A nanobody against a MobA-like NTP transferase domain

A phenylalanine sits on a helix of our target, with a pair of arginines further along the same helix and a tryptophan and another phenylalanine on a strand nearby. This is the site we are looking at, on a MobA-like NTP transferase domain-containing protein from Bacillota.

Here is the target: MDIALIYMASGRGRRFGSNKLLYALNGRPLYQYGFIQLQEAARLLHRQEDMCCRLWVVSPYEEILDWCRKQGACVQKNSQAAEGMAASVRLGTACAGTAGAYAFFAADQPFIQGQTIVFFLRGFIRSGRSLGCMACGPRKGNPAIFLARYRPKLLALQGDTGGRQILRDHSEEVWYFSAAAEELQDIDTREDLKQALKML

And here is the starting nanobody: QVQLQESGGGLVQAGGSLRLSCVASGRISDDDIMVWFRQAPGKERKFVAAIMDSETLYAESVKGRFTISRDNAKNTVHLQMNSLKPEDTAVYYCHSQRAKSGRQYWGKGTQVTVSS

Predicted structure:
């Protein structure tokens, strides 16, 4: 099965006062933390005979696209990022083309580990379920994965909920991977950034 | 249907070691995800370690001190806990997720108390 890995680096962080993804966390821009881990996970999974992962980065920011392209990722500019999360999901799904599954990753989760991504993707495939997402207790979040039969629904998404609506509408088909709480933690405010520095 | 039973908990001094075991009543395979969680009094349940095939995953707070392992012949998963700290005090739960069905099973937990 080939899996499209879609790294969503389109968030602006309006409450952050500037582009949060470009803010340095311990000397490294926020968006790079998850990217490095995702690229490592893709490398580890590529060695398996029945998994082929292609990494796509969707962002309105040329700096992010340029850096990720130099790291070997496919990149796609998102000129509609201001319209919300659905635009990013639609574009990522479209530019990745036909795949057996579509997995979405947030660029503001600096503590996600590549090994966790490996467990998530391998566990999902082995689960036999058609949808999956990462969880910690009642909290659910990214990454999330959708089998190919959901491609039309991904392409039809509107508004700011992203793929979460599909997961809610088909909850009995969702496989949940329980992970450490810090791996689901995102950075939305400067306060979040200060707390993340203490965790490093 | 799988039932999980943890053992090996108890009272230990800081710096000490304990080995937890989780025995499954049904067959477990290399494909199944076996996980240890812990819950301190008044806190949410937190991830500790996971194993799938030979791959392992650890929470940052336990890396280098804890080791998860699996003995499929005995339907058992272990958690070796070294250099224990008072912060490790919790009820430790075994959790199984069947690869093919996605079904999840929880044990009843075993208490670990680390005194200074």
């Amino acid at each position: 099965m080939d899996i499209a890995l879609i790294y969503m680096a389109s968030g602006r962080g309006r409450r952050f006062g500037s582009n949060k993804l470009l803010y340095a966390l311990n000397g490294r821009p926020l968006y790079q933390y998850g990217f490095i881990q995702l690229q490592e996970a893709a490398r580890l999974l590529h060695r398996q005979e029945d998994m082929c992962c292609r990494l796509w980065v969707v962002s309105p920011y040329e700096e992010i696209l340029d850096w990720c392209r130099k790291q070997g990722a496919c990149v796609q500019k998102n000129s509609q990022a201001a319209e919300g999360m659905a635009a990013s999901v639609r574009l990522g799904t479209a530019c990745a083309g036909t795949a057996g599954a579509y997995a979405f990753f947030a660029a503001d989760q600096p503590f996600i580990q590549g090994q966790t991504i490996v467990f998530f993707l391998r566990g999902f495939i082995r689960s036999g379920r058609s949808l999956g997402c990462m969880a910690c207790g009642p909290r659910k979040g990214n990454p999330a994965i959708f089998l190919a039969r959901y491609r039309p629904k991904l392409l039809a998404l509107q508004g700011d909920t992203g793929g979460r609506q599909i997961l809610r509408d088909h909850s009995e088909e969702v496989w949940y991977f329980s992970a450490a709480a810090e791996e689901l933690q995102d950075i939305d405010t400067r306060e979040d950034l200060k707390q993340a520095l203490k965790m490093l | 249907q799988v039932q999980l039973q943890e053992s090996g908990g108890g009272l230990v001094q800081a710096g000490g070691s304990l080995r937890l075991s989780c025995v499954a009543s049904g067959r477990i395979s290399d494909d199944d995800i076996m996980v240890w969680f812990r819950q301190a009094p008044g806190k949410e349940r937190k991830f500790v370690a996971a194993i799938m095939d030979s791959e392992t995953l650890y929470a940052e707070s336990v890396k280098g001190r804890f080791t998860i392992s699996r003995d499929n012949a005995k339907n058992t998963v272990h958690l070796q806990m070294n250099s224990l700290k008072p912060e490790d005090t919790a009820v430790y739960y075994c959790h199984s997720q069947r690869a093919k069905s996605g079904r999840q099973y929880w044990g009843k937990g075993t208490q670990v108390t680390v005194s200074s």

Every structure and binding outcome you will meet is computed, and none is measured. Residues are numbered sequentially along each chain, with no antibody numbering scheme.

Our phenylalanine is the target's Phe119. At the start, the binder's CDR2 loop surrounds it with Ala50, Met52, Glu55 and Leu57. The binder's Asp31 and Asp53 pair with the target's Arg126, Asp53 also reaching Arg122, while binder Ile33 and Gln97 lie against target Trp175. A script chooses the mutations, always in the binder, and each design is built on and compared with the best so far, the current lead.

We begin in CDR1. Should we change aspartate 31 to glutamate, recognition of the target is predicted to improve greatly. Asp31 both rests against the target's Arg126 and forms a salt bridge with it; the longer Glu31 keeps only the resting contact. Elsewhere, binder Ile33 gains the target's Phe119, binder Met52 leaves Arg126, and binder Gln97 loses a hydrogen bond to the backbone of target Tyr176. Perhaps the extra length lets the loops settle differently, but these contacts do not explain so large a gain. This becomes the current lead.

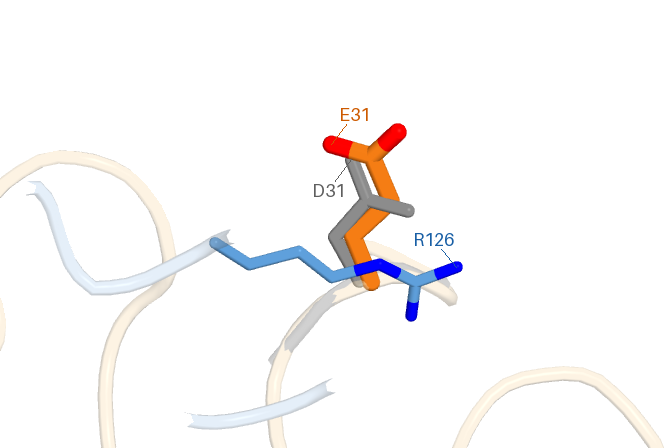
Aspartate 31 to glutamate beside target Arg126, with the old side chain in gray, the new in orange and the target's residues in blue. Throughout, dashed lines are the polar contacts of just the one model drawn; the text counts only contacts that most of the models share.

With isoleucine 51 to tyrosine and glycine 102 to serine, predicted affinity comes out far behind the current lead. Ile51 only grazes the target's Phe119, and Gly102, in CDR3, only grazes its Ser127, Arg129 and Trp175. The variant cannot be placed reliably on the target. Either mutation might disturb the shape of its loop, and we cannot separate them.

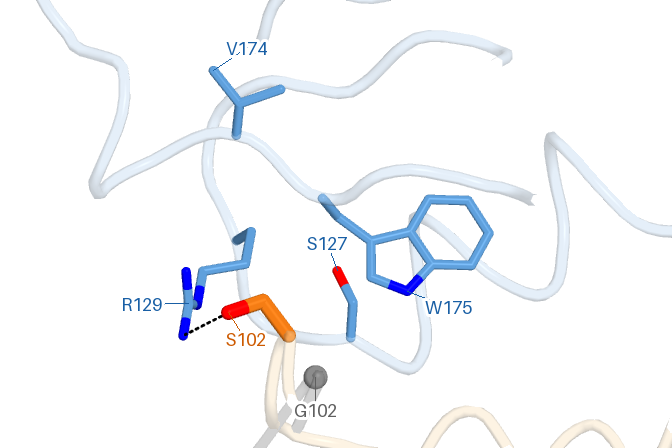
Glycine 102 to serine, with target Ser127, Arg129, Val174 and Trp175.

Isoleucine 33 to proline is predicted to be strongly affinity-reducing. Ile33 spans the target's Phe119, Trp175 and Phe177, a natural home for a branched hydrocarbon. With proline, no trustworthy complex emerges. Proline has less reach and constrains the backbone, and either could matter.

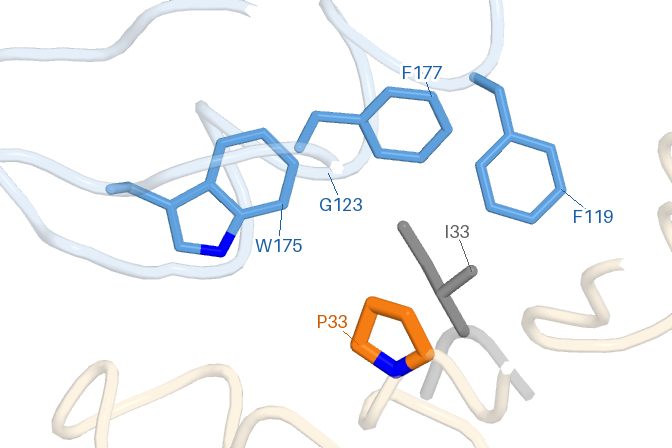
Isoleucine 33 to proline, with target Phe119, Gly123, Trp175 and Phe177.

Should we change isoleucine 33 to threonine and alanine 99 to valine, recognition is expected to deteriorate sharply. Again the binding mode is uncertain. Threonine brings a shorter, polar side chain to that aromatic patch, while valine adds bulk where Ala99 just brushes the target's Arg126. Losing the isoleucine is a plausible cause, though valine may contribute.

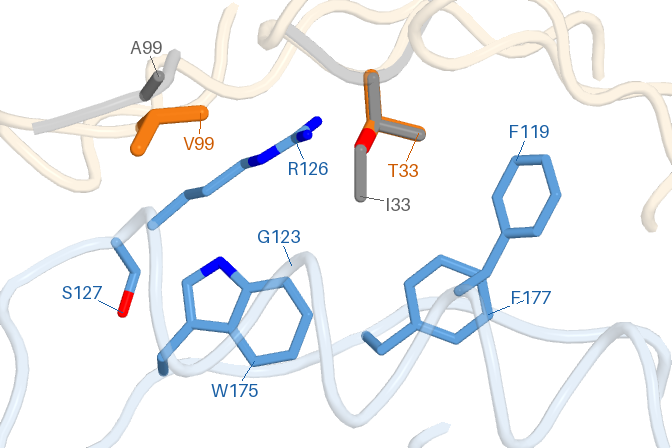
Isoleucine 33 to threonine and alanine 99 to valine, laid onto the earlier design's pose, with target Phe119, Arg126, Trp175 and Phe177.

The computed affinity of the leucine 57 to alanine variant falls far behind. Leu57 covers the target's Gln115, Thr116 and Phe119, and a lone methyl group could hardly fill that space. The variant finds no dependable position, which suggests that this cover helps hold CDR2 in place.

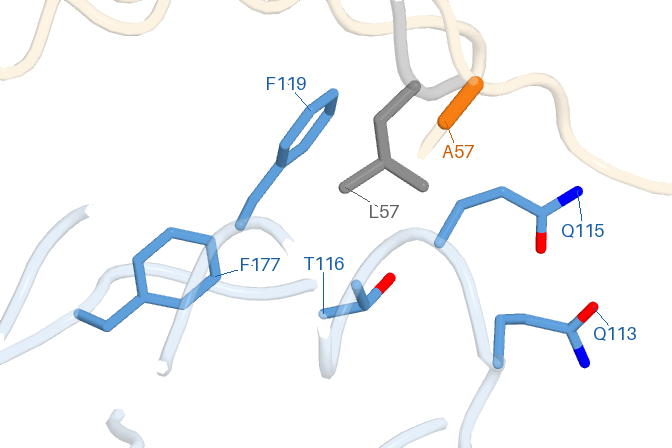
Leucine 57 to alanine, with target Gln115, Thr116, Phe119 and Phe177.

Methionine 52 to valine is modelled as strongly affinity-reducing. Met52 stretches along the target's Phe119 and Arg122, whereas the valine variant has no convincing fit. Valine is short and branches near the backbone, so it probably cannot follow the same path.

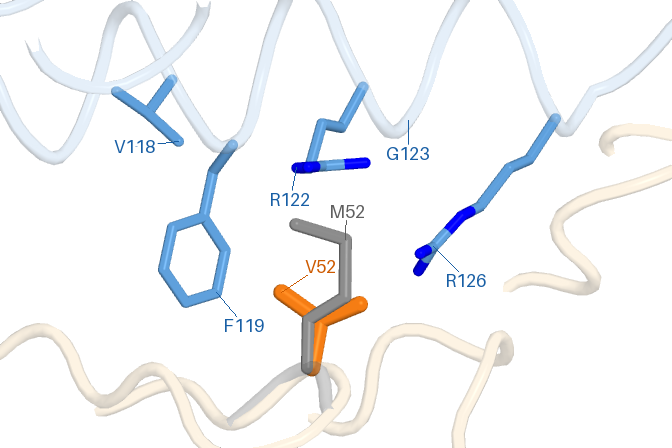
Methionine 52 to valine, laid onto the earlier design's pose, near target Phe119, Arg122 and Arg126.

Change tyrosine 58 to serine and glycine 102 to leucine, and predicted recognition deteriorates. Ser58, like the tyrosine, scarcely meets the target's Gln113. Leu102 now leans on the target's Arg129 and Trp175, while binder Ile33 loses Phe119. So new packing does not guarantee a better design, though we cannot say which mutation carries the cost.

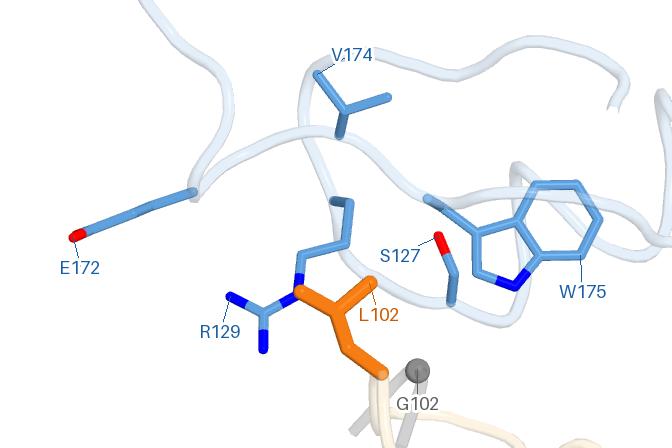
Glycine 102 to leucine, with target Ser127, Arg129, Glu172 and Trp175.

With glutamate 55 to aspartate and arginine 103 to aspartate, predicted affinity comes out ahead. Asp55 stays against the target's Phe119 and trades the glutamate's hydrogen bond to Gln115 for a salt bridge with Arg122. Arg103 has no lasting target contact, but Asp103 pairs with the target's Arg129. Both changes make sense on an arginine-rich surface, and this design cannot divide the credit. We carry both into the current lead.

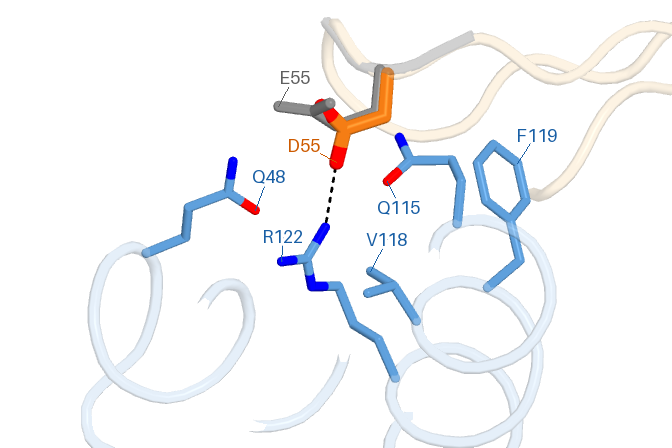
Glutamate 55 to aspartate, with target Gln115, Phe119 and Arg122.

The prediction for leucine 57 to methionine is a large loss of affinity. Met57 touches the same target residues as leucine: Gln115, Thr116 and Phe119. Meanwhile, binder Met52 regains Arg126, and Phe47, in the binder's framework, loses the target's Ala179. That hardly accounts for the drop. Taken with the alanine result, it hints that leucine's particular size and branching matter.

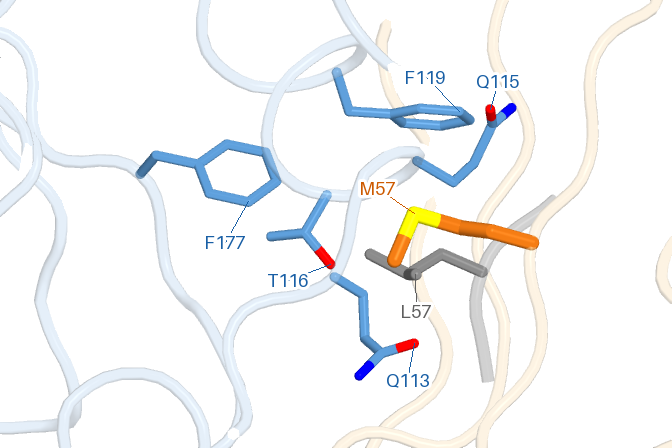
Leucine 57 to methionine, with target Gln115, Thr116, Phe119 and Phe177.

Should we change methionine 52 to leucine, recognition is predicted to deteriorate badly. Leu52 keeps the target's Phe119 and Arg122 and even adds Arg126, so the contacts offer no explanation. Since valine also fares poorly, I suspect that branched side chains sit awkwardly here.

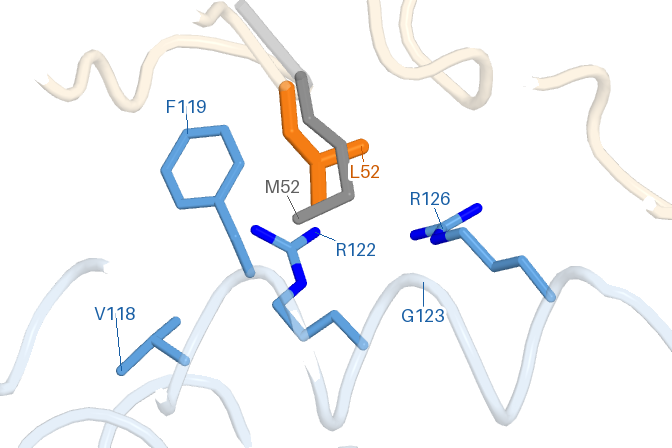
Methionine 52 to leucine, with target Phe119, Arg122 and Arg126.

For tyrosine 58 to glutamine, modelled affinity comes out about even. Tyrosine's faint touch on the target's Gln113 disappears, binder Gly102 gains a backbone hydrogen bond to Arg129, and binder Ile33 slips off Phe119. Position 58 seems peripheral, and the current lead keeps its tyrosine.

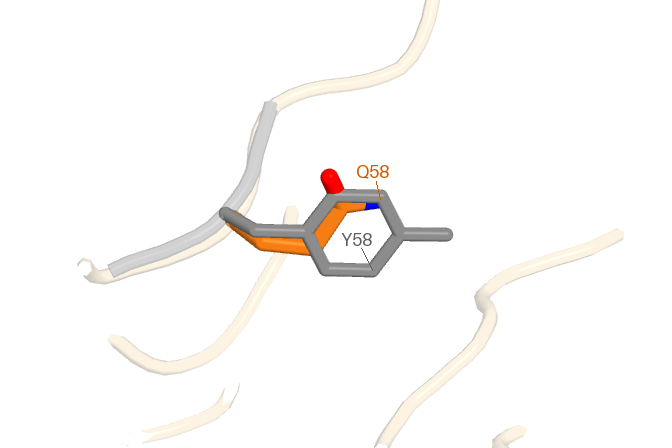
Tyrosine 58 to glutamine, with no target residue close enough to draw.

Alanine 50 to glutamate with glutamine 97 to phenylalanine is predicted to be strongly affinity-reducing. Ala50 sits against the target's Phe119, and Gln97 hydrogen bonds to its Trp175. The variant yields no reliable complex. One mutation pushes a charge toward an aromatic ring, and the other removes a side chain that can hydrogen bond; either could be responsible.

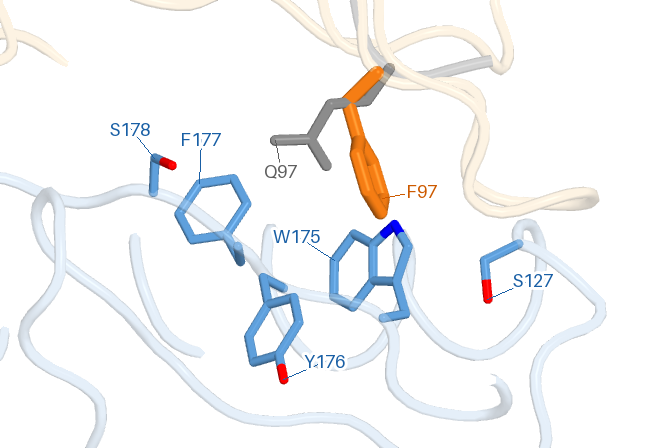
Glutamine 97 to phenylalanine, laid onto the earlier design's pose, near target Trp175, Tyr176 and Phe177.

Should we change methionine 52 to glutamine, recognition is expected to improve. Gln52 keeps methionine's contacts with the target's Phe119 and Arg122 and adds a hydrogen bond to Arg122. Binder Gly102 also gains a backbone hydrogen bond to Arg129. Glutamine is slender near the backbone, like methionine and unlike valine or leucine, and its amide tip suits an arginine. That combination may be the advantage. This is now the current lead.

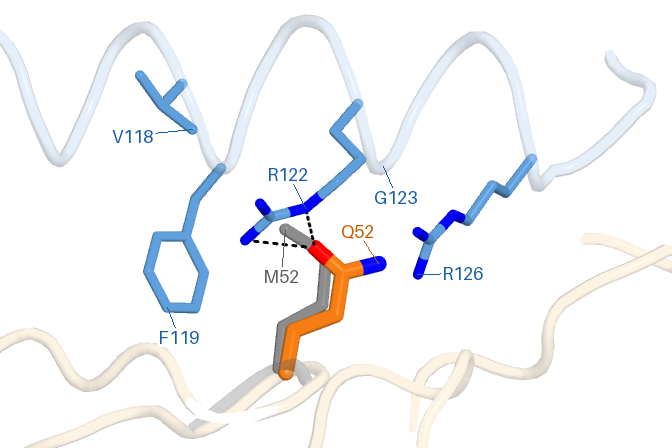
Methionine 52 to glutamine, with target Phe119, Arg122 and Arg126.

The predicted affinity of the aspartate 55 to glutamate variant comes out behind. Glu55 keeps both the contact with the target's Phe119 and the salt bridge to Arg122, and adds hydrogen bonds to its Gln48 and Gln115. On contacts alone you would expect a gain. Perhaps the longer chain costs more to hold still. This reversal does isolate position 55, and in this background it favors aspartate.

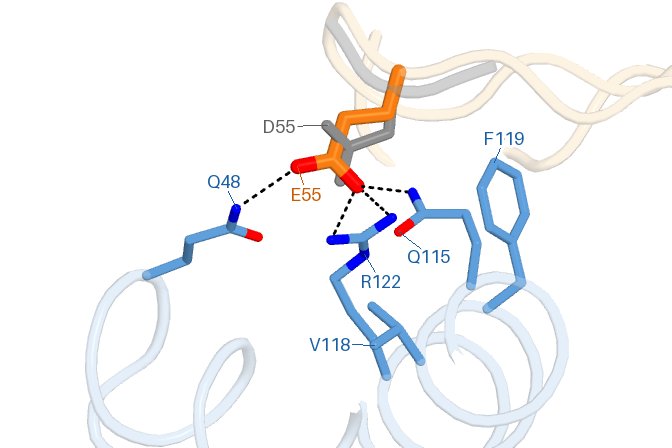
Aspartate 55 to glutamate, with target Gln48, Gln115, Phe119 and Arg122.

Aspartate 53 to glutamate with glycine 102 to glutamate is computed to be strongly affinity-reducing. Either acid at 53 pairs with the target's Arg126 and sits near the like charge of its Glu49. Glu102 makes a salt bridge to Arg129, but glycine's backbone hydrogen bonds to the target's Ser127 and Arg129 vanish. So do hydrogen bonds from binder Gln97 to Trp175, Lys100 to Arg126 and Ser101 to Arg129. A displaced CDR3 looks likely, although we cannot clear Glu53.

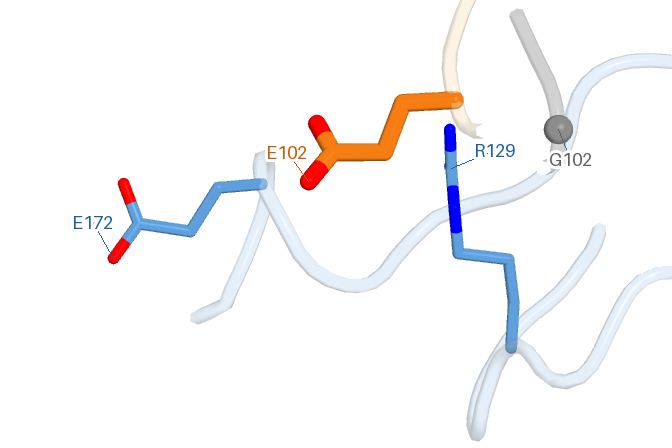
Glycine 102 to glutamate, with the old binder laid onto the new pose, beside target Arg129 and Glu172.

Take glutamate 31 to aspartate and glutamine 52 to methionine, and predicted recognition deteriorates steeply. Asp31 recovers its salt bridge to the target's Arg126, but Met52 holds only Phe119, letting go of Arg122. Binder Gln97 and Gly102 lose their hydrogen bonds to Trp175 and Arg129, though binder Asp53 escapes the target's Glu49. The outcome agrees with what we see for each position separately.

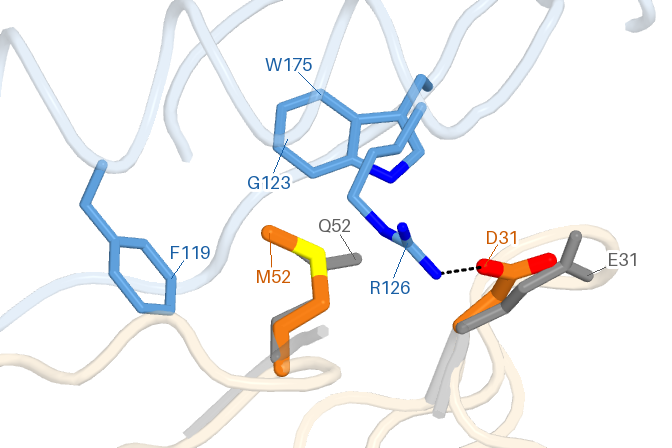
Glutamine 52 to methionine and glutamate 31 to aspartate, with the old binder laid onto the new pose, near target Phe119, Arg126 and Trp175.

With alanine 50 to valine, expected affinity comes out far behind. Valine still touches the target's Phe119, but binder Leu57 loses both Phe119 and Phe177. The extra methyl groups probably crowd a tight spot and keep the leucine off those rings.

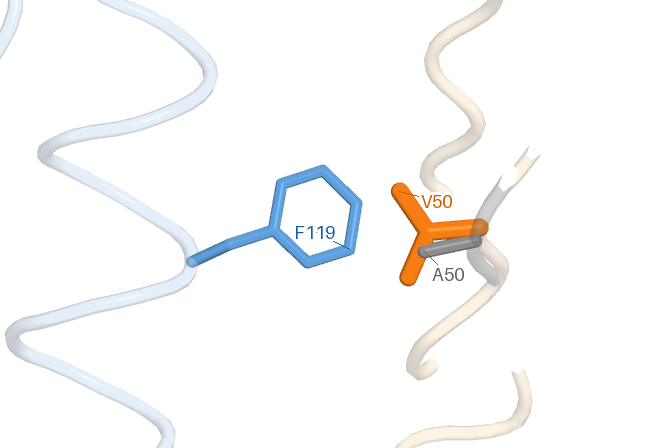
Alanine 50 to valine against target Phe119.

Aspartate 30 to serine is predicted to be roughly affinity-neutral. Both side chains only skim the target's Arg126, so this charge seems to contribute little. The current lead stands.

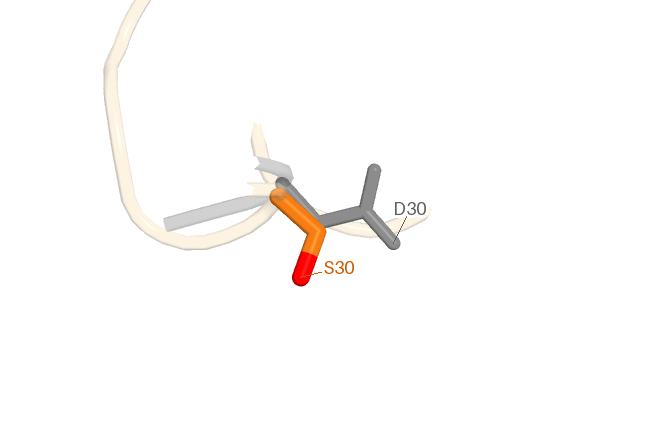
Aspartate 30 to serine, with no target residue near enough to draw.

The best design overall carries aspartate 31 to glutamate, methionine 52 to glutamine, glutamate 55 to aspartate and arginine 103 to aspartate. It is predicted to bind far better than the start, with a confidently modelled interface.

Here is its sequence: QVQLQESGGGLVQAGGSLRLSCVASGRISDEDIMVWFRQAPGKERKFVAAIQDSDTLYAESVKGRFTISRDNAKNTVHLQMNSLKPEDTAVYYCHSQRAKSGDQYWGKGTQVTVSS

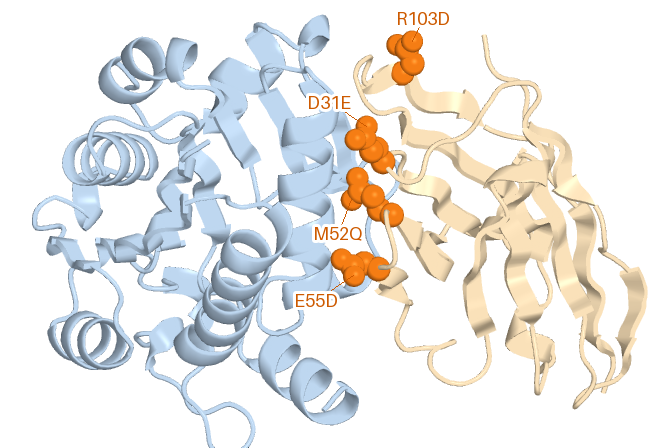
The final complex, with the target in pale blue, the binder in pale orange and the side chains that differ from the start as orange spheres.

So what does this target want? Around its Phe119, Trp175 and Phe177, the predictions favor a closely fitted nonpolar surface: isoleucine at binder position 33, a small alanine at 50 and leucine at 57. Along its arginines, they favor acidic and polar partners of particular lengths. Binder Glu31 rests on Arg126 and Asp53 pairs with it, Gln52 and Asp55 engage Arg122, and Asp103 meets Arg129, though its own contribution is untested.

In CDR3, the favored design keeps Gln97 against the target's Trp175 and lays the backbone of residues 100 to 102 along target Arg126, Ser127 and Arg129. Glycine looks the safest choice at 102, although its replacements all come with a second mutation. The framework's Phe37 and Phe47 cover target residues 178 to 180, while binder positions 30 and 58 each tolerate a polar substitute.

The predictions argue against proline at 33, added bulk at 50, valine or leucine at 52, and alanine or methionine at 57. They also warn against choosing a side chain just because it adds contacts, since on this surface length and shape appear to matter more.